The target is a DUF6973 domain-containing protein from Bacillus.

Target sequence: MNMAKAYYPSSTHNGKGDAFRHSYWNALMCKSIGCSNAKIVADNHERYNPGPQKEHDMDYYNNQKGRDMYQWRVHNGWSVSPQAMADNLRQDIRNGLLKYISYQYDSNGSLWWTNQ

Starting antibody Fv (heavy chain H:, light chain L:, each numbered sequentially): VH: DVQLQESGPSLVKPSQTLSLTCSVTGDSITDDFWSWIRKFPGNRLEYMGFVLTEDEADYNPSLKSRISITRDTSKNQYYLDLNSVTTEDTATYYCANVGGEYWGQGTLVTVSA VL: DIVLTQSPATLSVTPGNSVSLSCRASQSVSSYLHWYQQKSHESPRLLIKYATTLMSGIPSRFSGSGSGTDFTLSINSVETEDFGMYFCQQANKLPFTFGGGTKLEIK

This is the structural model for those sequences.
């Protein structure tokens, strides 16, 4: 997503920009095709794409958090515009509600909360 | 103001690939999901599929072996490629966002020898 | 695929009268049912989303009702600009599907 690069320009693969990208993509999908279909599509992506289990675990988690944020905004009657959802997710990342992989201390990477 | 416009050939020969472009203005294509829909003679509409990312799309199973939908974020465009066309693929082709709020004007594509 | 059956195929009405258009799904689509209008030589125009939500800029004489398998688009006091084709679309299960349409024409 272009927003992910704008907001997290120094983020690497599996970093906080990826956390934003996955959660935002799922929120947009909920808006466009409904959260049930969004989950099916996102889970199919993870199931049929090769990669380390740690990356899949991160992506499943962040995908769900994007869908949860969408449903929460709908429940509260708040805007679901792309910008409003992006702002919410940036705050969620600052508050440590999503996960990313850091290579800072482990060349194979380890899961971290986005506020670490 | 979001606007969509289809472009491509109006005549394609059987067995060739039908290739269309949708140009999107007024919004970034990364902020929504974008589909192709066709209307056959007789007013039957078919939802063909929609692009998810540069590498992924969701396709109507009836077309899955012949269809490719892709996007180019730098041009703010997305594309339809339909392989091995027959006269039964003659239709008006529309680009639209998945939610149905924005539609192109439609382009008639005739498949004929 | 979920089949949507629209009835009647053609509906003739004198302007000023009210009409109801039916859309029936082969299995439940919950409330994920949209209504479009398409006039000659134009693209479809989204009227109602999620069975009942009137889109911005659509006249209040249009309304939608129903859930599950049976849905209705109502037009109170039809105006001359309302003549054309009306399609329902389900958005509950991929692939999304459309009904065969109802032609609304002047009596």
């Amino acid at each position: 997503m272009n927003m992910a690069k704008a907001y997290y320009p120094s983020s690497t693969h599996n970093g906080k920009g990826d956390a934003f990208r996955h959660s935002y993509w799922n929120a947009l999908m909920c808006k466009s095709i409904g959260c049930s279909n969004a989950k099916i599509v996102a889970d199919n992506h993870e199931r049929y794409n090769p990669g380390p289990q740690k990356e899949h675990d991160m992506d499943y988690y962040n995908n769900q958090k994007g869908r949860d944020m969408y449903q929460w905004r709908v429940h509260n009657g708040w805007s679901v515009s792309p910008q409003a959802m992006a702002d919410n997710l940036r705050q969620d990342i600052r508050n440590g509600l999503l996960k990313y992989i850091s290579y800072q201390y482990d060349s194979n990477g380890s899961l971290w909360w986005t506020n670490q | 103001d979001v606007q969509l416009q289809e472009s491509g050939p109006s005549l394609v020969k059987p067995s060739q690939t039908l290739s269309l472009t949708c140009s999107v203005t007024g919004d970034s294509i990364t902020d929504d999901f974008w589909s192709w829909i066709r209307k056959f003679p007789g007013n039957r509409l078919e939802y063909m599929g929609f692009v998810l990312t540069e590498d992924e799309a969701d396709y109507n199973p009836s077309l899955k072996s012949r269809i490719s939908i892709t996007r180019d974020t730098s041009k703010n465009q997305y594309y339809l490629d339909l392989n091995s066309v027959t006269t039964e693929d003659t239709a008006t082709y529309y680009c639209a966002n998945v939610g149905g709020e924005y539609w192109g004007q439609g382009t008639l594509v005739t498949v004929s020898a | 695929d979920i089949v949507l059956t629209q009835s009647p195929a053609t509906l003739s009405v004198t302007p000023g009268n009210s009409v109801s258009l039916s859309c029936r799904a082969s299995q439940s689509v919950s409330s994920y049912l949209h209504w479009y209008q398409q006039k000659s030589h134009e693209s479809p125009r989204l009227l109602i989303k999620y069975a009942t939500t009137l889109m911005s800029g659509i006249p209040s004489r249009f309304s939608g009702s129903g859930s599950g398998t049976d849905f209705t688009l109502s037009i109170n006091s039809v105006e001359t600009e309302d003549f054309g084709m009306y399609f329902c679309q389900q958005a509950n299960k991929l692939p999304f599907t459309f009904g065969g349409g109802t032609k609304l024409e002047i009596k």

All structures and binding effects here are computed estimates that only experiments could confirm.

## Step 1: H:30 and H:52

H:Thr30 grazes the target's Met1 and Leu28, while H:Leu52 packs against its Trp25 and Val41. What do the swaps H:T30S and H:L52W do?

Prediction: The modelled interaction gets much weaker, and no reliable pose emerges. Tryptophan may be too bulky here, though the swaps cannot be separated. The starting design remains the parent sequence.

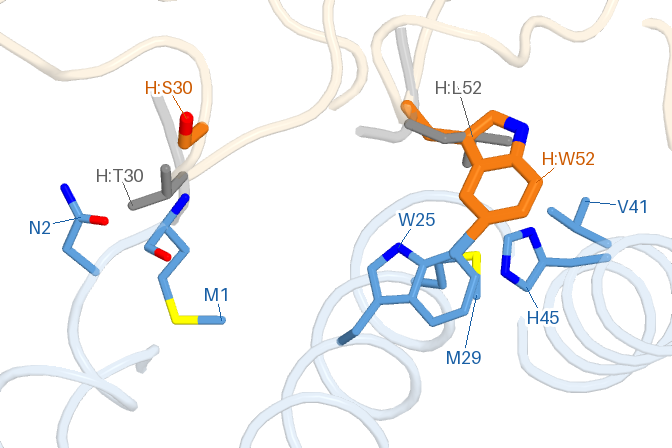
H:L52W and H:T30S near target Met1, Trp25 and Val41, with old side chains gray, new ones orange and target residues blue. The close-ups each come from a single predicted structure, whose polar contacts are dashed; the text goes by what most predictions agree on, which may be fewer bonds.

## Step 2: H:31, H:52 and L:96

H:Asp31 hydrogen-bonds to target Tyr24 and rests on Pro82, H:Leu52 meets Trp25 and Val41, and L:Phe96 contacts Ile33. How do H:D31Y, H:L52I and L:F96I fare?

Prediction: The variant underperforms in silico and is dropped. Without a dependable pose, the cause is unclear.

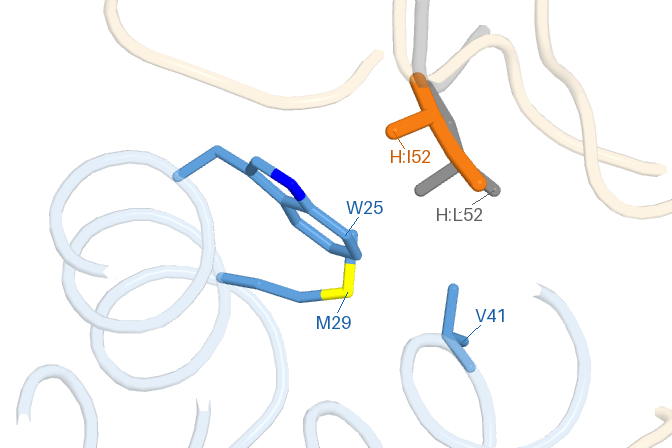
H:L52I beside target Trp25, Met29 and Val41.

## Step 3: H:31, H:33 and H:56

H:Phe33 lies against target Trp25, Leu28, Met29 and Ser32. H:Asp31 hydrogen-bonds to Tyr24, and H:Glu56 to His45. What follows from H:D31Y, H:F33I and H:E56P?

Prediction: The set is predicted to be strongly deleterious, with placement uncertain, and is discarded. Isoleucine may cover the hydrophobic patch poorly, and proline cannot replace glutamate's hydrogen bond.

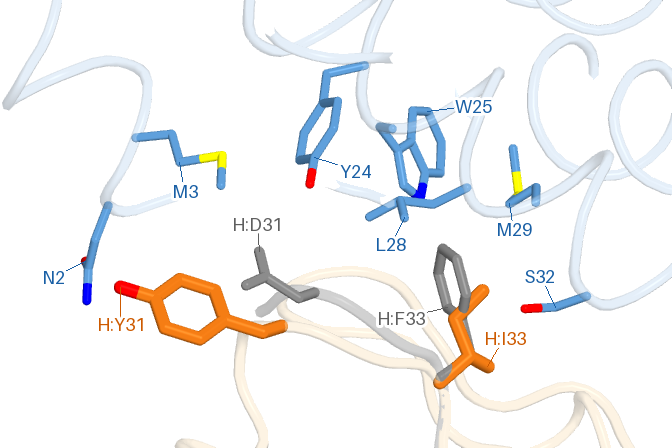
H:F33I and H:D31Y near target Tyr24, Trp25, Leu28 and Met29.

## Step 4: H:31, H:33 and H:53

H:Thr53 shares target Trp25 with H:Phe33, while H:Asp31 engages Tyr24. What about H:D31N, H:F33M and H:T53V?

Prediction: This variant is far inferior by the score, so the parent stays. No convincing pose forms, but flexible methionine may substitute poorly for a rigid ring.

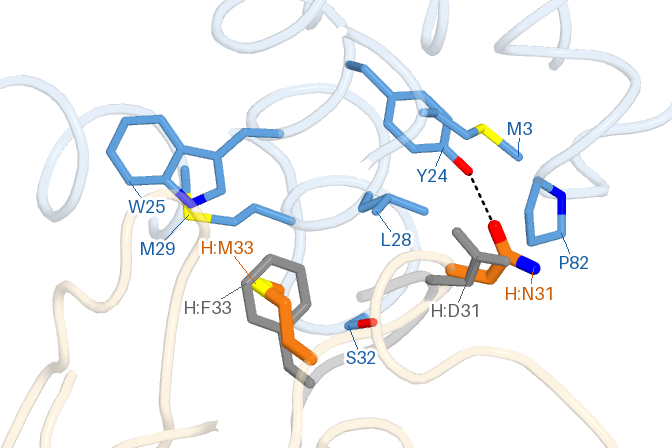
H:F33M and H:D31N near target Tyr24, Trp25, Leu28 and Pro82.

## Step 5: H:31, H:33 and L:91

L:Ala91 brushes target Ile33 and Asn37, H:Asp31 bonds to Tyr24, and H:Phe33 covers the patch around Leu28. What happens with H:D31M, H:F33W and L:A91I?

Prediction: Modelled binding weakens sharply, the pose is unresolved, and nothing is kept. All three side chains grow, so crowding is plausible.

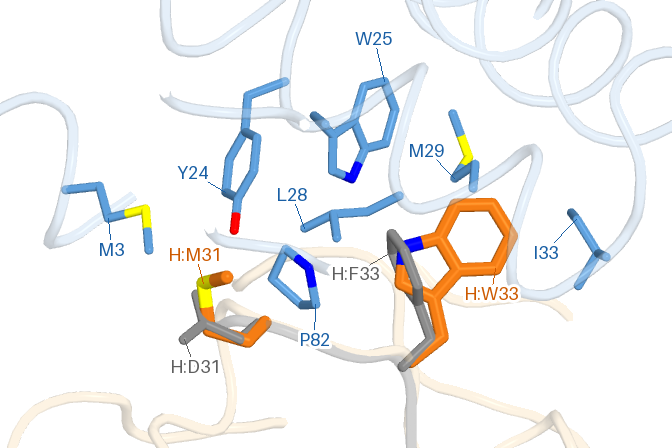
H:F33W and H:D31M overlaid on the parent's pose, near target Tyr24, Trp25 and Leu28.

## Step 6: H:52 and H:58

H:Leu52 touches target Trp25 and Val41, whereas H:Asp58 has no steady partner. How do H:L52V and H:D58F compare?

Prediction: The pair is predicted to be neutral and is not adopted. H:Val52 packs on Trp25 and Met29, and H:Phe58 skims Val41. H:Phe33 loses Trp25 and H:Val98 loses Ser32, perhaps offsetting any gain.

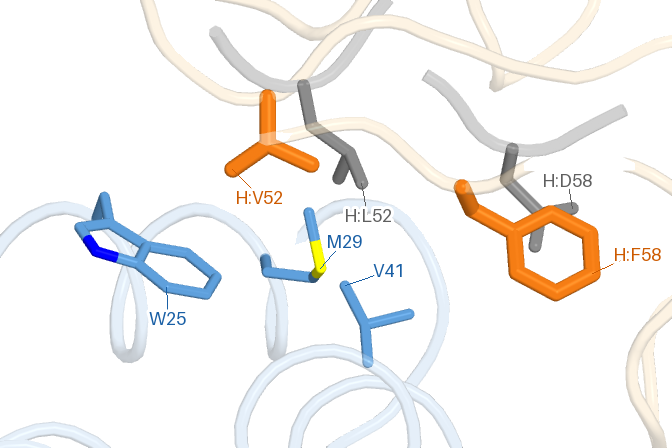
H:L52V and H:D58F beside target Trp25, Met29 and Val41.

## Step 7: H:56 and L:92

H:Glu56 packs and hydrogen-bonds with target His45, and L:Asn92 bonds through its backbone to Asn37. What do H:E56Y and L:N92K bring?

Prediction: The modelled interaction gets stronger, making this the parent sequence. H:Tyr56 packs against Val41 and His45 and hydrogen-bonds to the Val41 backbone, while L:Lys92 retains the Asn37 bond. A ring offering both surface and a hydroxyl probably helps, though neither swap is isolated.

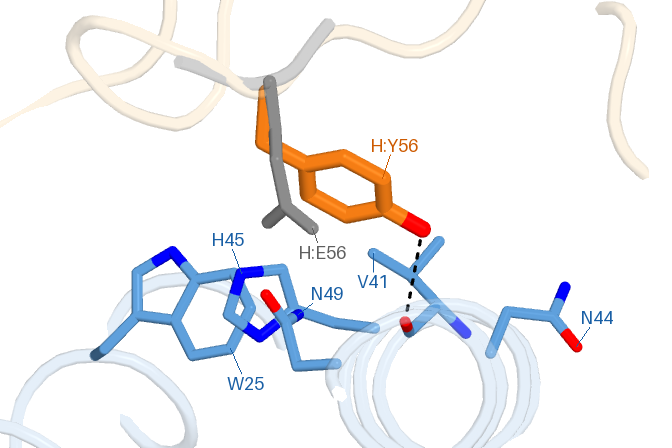
H:E56Y beside target Val41, Asn44 and His45.

## Step 8: H:31, H:32 and H:50

H:Asp31 and H:Asp32 hydrogen-bond to target Tyr24 and Ser32 respectively, and H:Phe50 leans on Ile33. How do H:D31W, H:D32L and H:F50R perform?

Prediction: They underperform badly in silico, lack a trustworthy pose and are set aside. Removing polar partners while placing a charge beside isoleucine may be responsible.

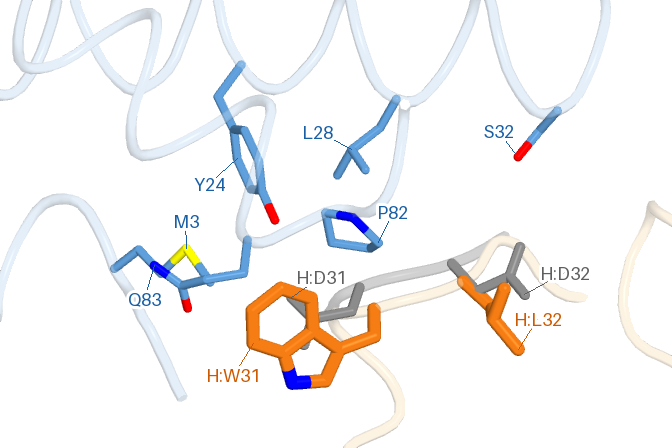
H:D31W and H:D32L overlaid on the parent's pose, near target Tyr24, Ser32 and Pro82.

## Step 9: H:31, H:56 and L:50

H:Asp31 contacts target Tyr24 and Pro82, H:Tyr56 spans Val41 and His45, and L:Tyr50 just reaches Lys31. What comes of H:D31Y, H:Y56I and L:Y50E?

Prediction: A much weaker modelled interaction, with no settled pose, leaves the parent in place. Isoleucine lacks tyrosine's ring and hydroxyl, but H:D31Y, present in earlier setbacks, is also suspect.

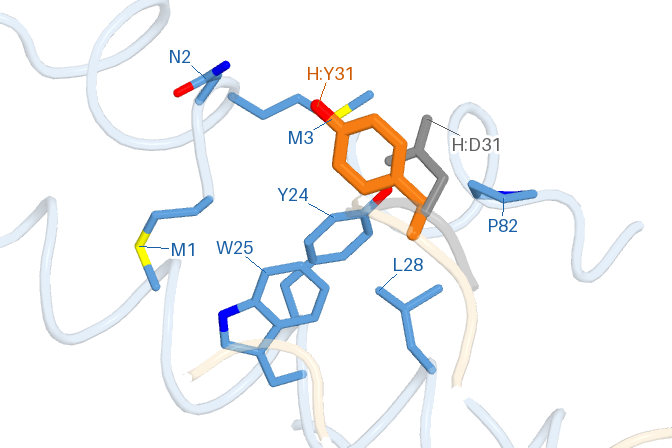
H:D31Y near target Tyr24, Leu28 and Pro82.

## Step 10: H:52, H:53 and H:56

H:Leu52 now contacts target Trp25, Met29 and Val41, H:Thr53 meets Trp25, and H:Tyr56 engages Val41 and His45. What changes with H:L52V, H:T53V and H:Y56H?

Prediction: The variant is about level by the score, and the parent is retained. Both valines pack on Trp25. H:His56 keeps the Val41 backbone bond and His45 packing, suggesting that another polar ring can serve. Packing on Val41 thins, H:Phe50 loses Ile33, and H:Val98 loses Ser32.

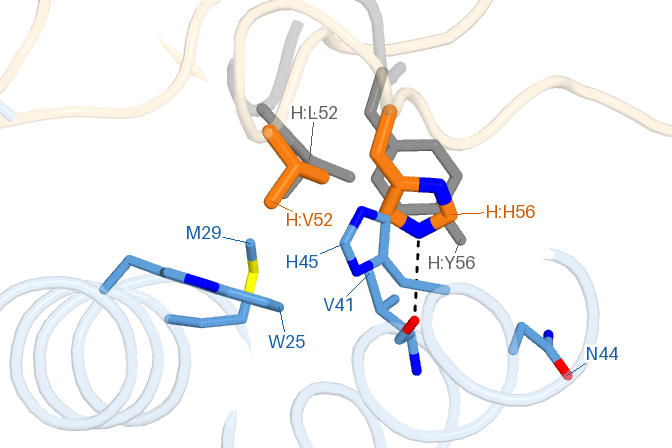
H:Y56H and H:L52V near target Trp25, Val41 and His45.

## Step 11: H:56, H:57 and L:94

H:Tyr56 sits on target Val41 and His45, H:Ala57 has no stable contact, and L:Leu94 packs on Asn37. Where do H:Y56E, H:A57K and L:L94F lead?

Prediction: They are predicted to be highly deleterious and are not carried forward. The starting design had a pose with H:Glu56 and this variant has no reliable one, so the other swaps probably contribute.

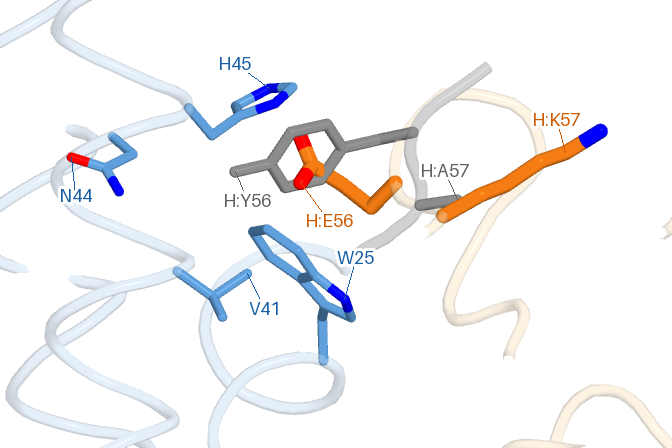
H:Y56E and H:A57K near target Val41, Asn44 and His45.

## Step 12: H:31 and L:52

H:Asp31 bonds to target Tyr24 and touches Pro82, while L:Thr52 makes no lasting contact. What is the effect of H:D31N and L:T52S?

Prediction: The modelled interaction is essentially unchanged, as is the parent sequence. H:Asn31 keeps Pro82 but loses the Tyr24 bond, and L:Ser52 stays unengaged. That bond and the charge seem dispensable. With H:T53V also tolerated, H:F33M becomes the main suspect in step 4.

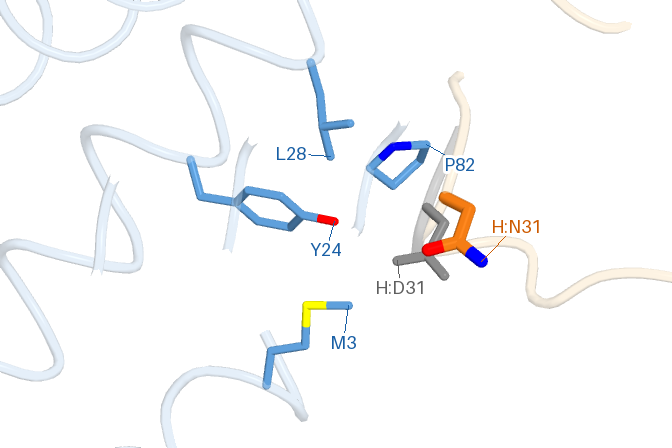
H:D31N beside target Tyr24, Leu28 and Pro82.

## Step 13: H:31, H:52 and H:99

H:Gly99 has no steady target contact, H:Asp31 engages Tyr24 and Pro82, and H:Leu52 meets Trp25, Met29 and Val41. How do H:D31N, H:L52V and H:G99T fare?

Prediction: The variant outperforms the parent in silico and replaces it. H:Thr99 packs on Ser32 as H:Val98 moves from Ser32 to Ile33. H:Val52 keeps Trp25 and Met29, H:Asn31 makes only glancing contacts, and H:Asp32 and H:Tyr56 lose their hydrogen bonds. The first two swaps appeared in neutral variants, so threonine filling empty space is the likeliest explanation.

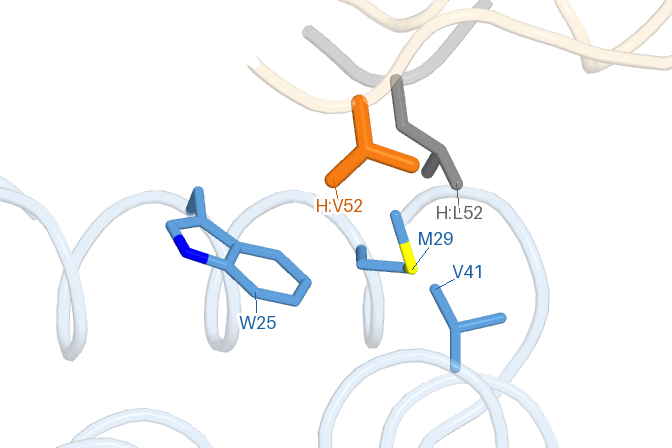
H:L52V beside target Trp25, Met29 and Val41.

## Step 14: H:58, L:52 and L:94

H:Asp58 now rests on target Val41, L:Leu94 packs on Asn37, and L:Thr52 remains unengaged. What do H:D58V, L:T52S and L:L94I do?

Prediction: Superior by the score, this becomes the parent sequence. H:Val58 packs on Val41, L:Ile94 lightly touches Asn37 and Val41, and H:Tyr56 regains its bond to the Val41 backbone. L:Ser52 still contacts nothing. Nonpolar company may suit Val41 better than a carboxylate, although credit cannot be divided.

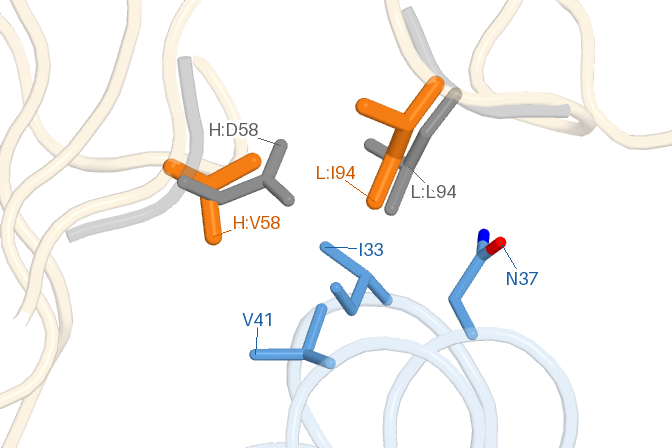
L:L94I and H:D58V near target Ile33, Asn37 and Val41.

## Step 15: H:54, L:91 and L:96

H:Glu54 touches target Met1, L:Ala91 bonds through its backbone to Asn37, and L:Phe96 packs on Ile33. What results from H:E54D, L:A91S and L:F96L?

Prediction: The swaps are predicted to be neutral together and are not kept. L:Ser91 preserves the backbone bond, while the shorter H:Asp54 and L:Leu96 lose their contacts, which may therefore matter little.

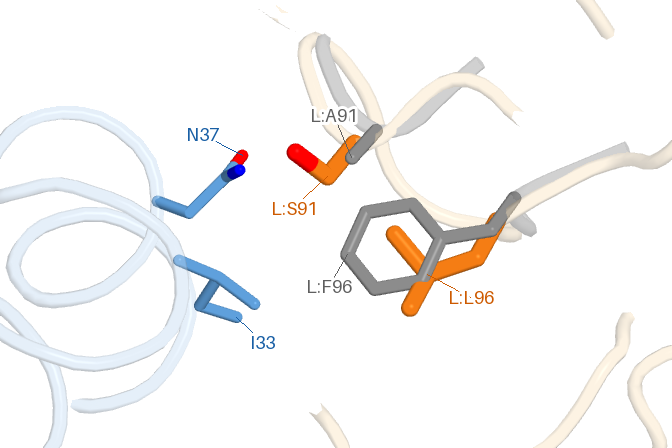
L:A91S and L:F96L near target Ile33 and Asn37.

## Step 16: H:50, H:99 and L:91

H:Phe50 grazes target Met29, Ile33 and Val41, H:Thr99 packs on Ser32, and L:Ala91 bonds to Asn37. What about H:F50Y, H:T99D and L:A91D?

Prediction: The modelled interaction gets far weaker, without a credible pose, so the parent stands. Burying a hydroxyl and two carboxylates near largely nonpolar surface could be costly.

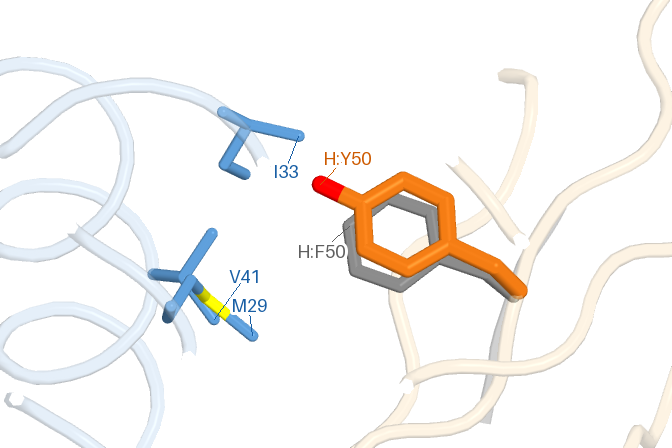
H:F50Y overlaid on the parent's pose, near target Met29, Ile33 and Val41.

## Step 17: H:33, H:53 and H:54

H:Phe33 covers target Trp25, Leu28 and Met29, H:Thr53 brushes Trp25, and H:Glu54 meets Met1. How do H:F33L, H:T53I and H:E54N compare?

Prediction: The variant roughly matches the parent in silico and is not adopted. H:Leu33 trades Trp25 for Ser32, while H:Ile53 and H:Tyr56 pack on Trp25, possibly compensating. H:Asn54 only skims Met1. H:Phe50 takes up Ile33 as H:Val98 returns to Ser32, and L:Ala91 loses its bond.

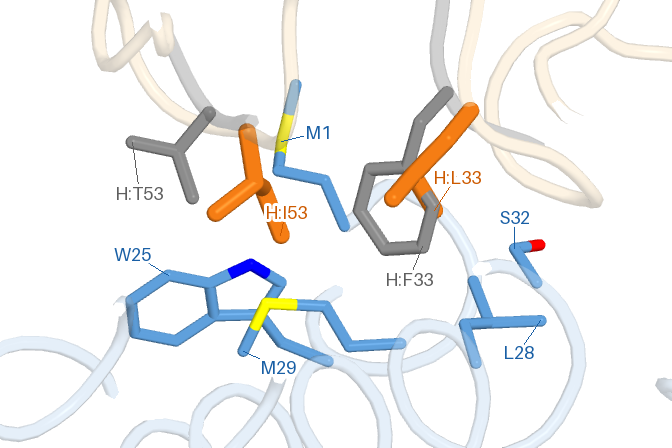
H:F33L and H:T53I near target Trp25, Leu28, Met29 and Ser32.

## What the predictions favor

The best design overall comes from step 14 and carries H:D31N, H:L52V, H:E56Y, H:D58V, H:G99T, L:T52S, L:N92K and L:L94I. Its predicted binding is far stronger than the starting design's, with moderate confidence in the interface.

Final sequence: VH: DVQLQESGPSLVKPSQTLSLTCSVTGDSITNDFWSWIRKFPGNRLEYMGFVVTEDYAVYNPSLKSRISITRDTSKNQYYLDLNSVTTEDTATYYCANVTGEYWGQGTLVTVSA VL: DIVLTQSPATLSVTPGNSVSLSCRASQSVSSYLHWYQQKSHESPRLLIKYASTLMSGIPSRFSGSGSGTDFTLSINSVETEDFGMYFCQQAKKIPFTFGGGTKLEIK

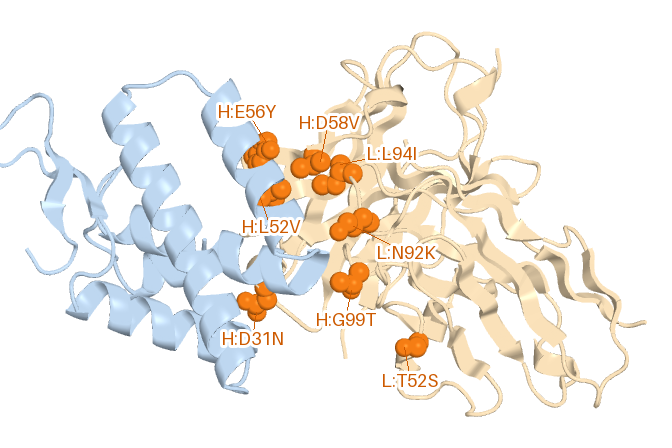
The final complex, with the target pale blue, the binder pale orange and side chains that differ from the start as orange spheres.

The predictions favor nonpolar cover for the target's helical Trp25, Leu28 and Met29: phenylalanine at H:33 (or leucine, tolerated alongside H:Ile53) and valine or leucine at H:52. Target Val41 and His45 suit a hydrogen-bonding ring at H:56, with valine nearby at H:58. H:Thr99 and H:Val98 supply compact packing on Ser32 and Ile33, assisted by L:Phe96.

Target Asn37 bonds to the backbone at L:91 and L:92, where some side-chain variation is tolerated. H:31 suits a small polar residue, and its asparagine hydrogen-bonds to Tyr24 and packs on Pro82 in the final model.

Although each appeared only in combination, the predictions argue against large residues at H:31, tryptophan at H:33 or H:52, isoleucine or methionine at H:33, and new charges at H:50, H:99 or L:91.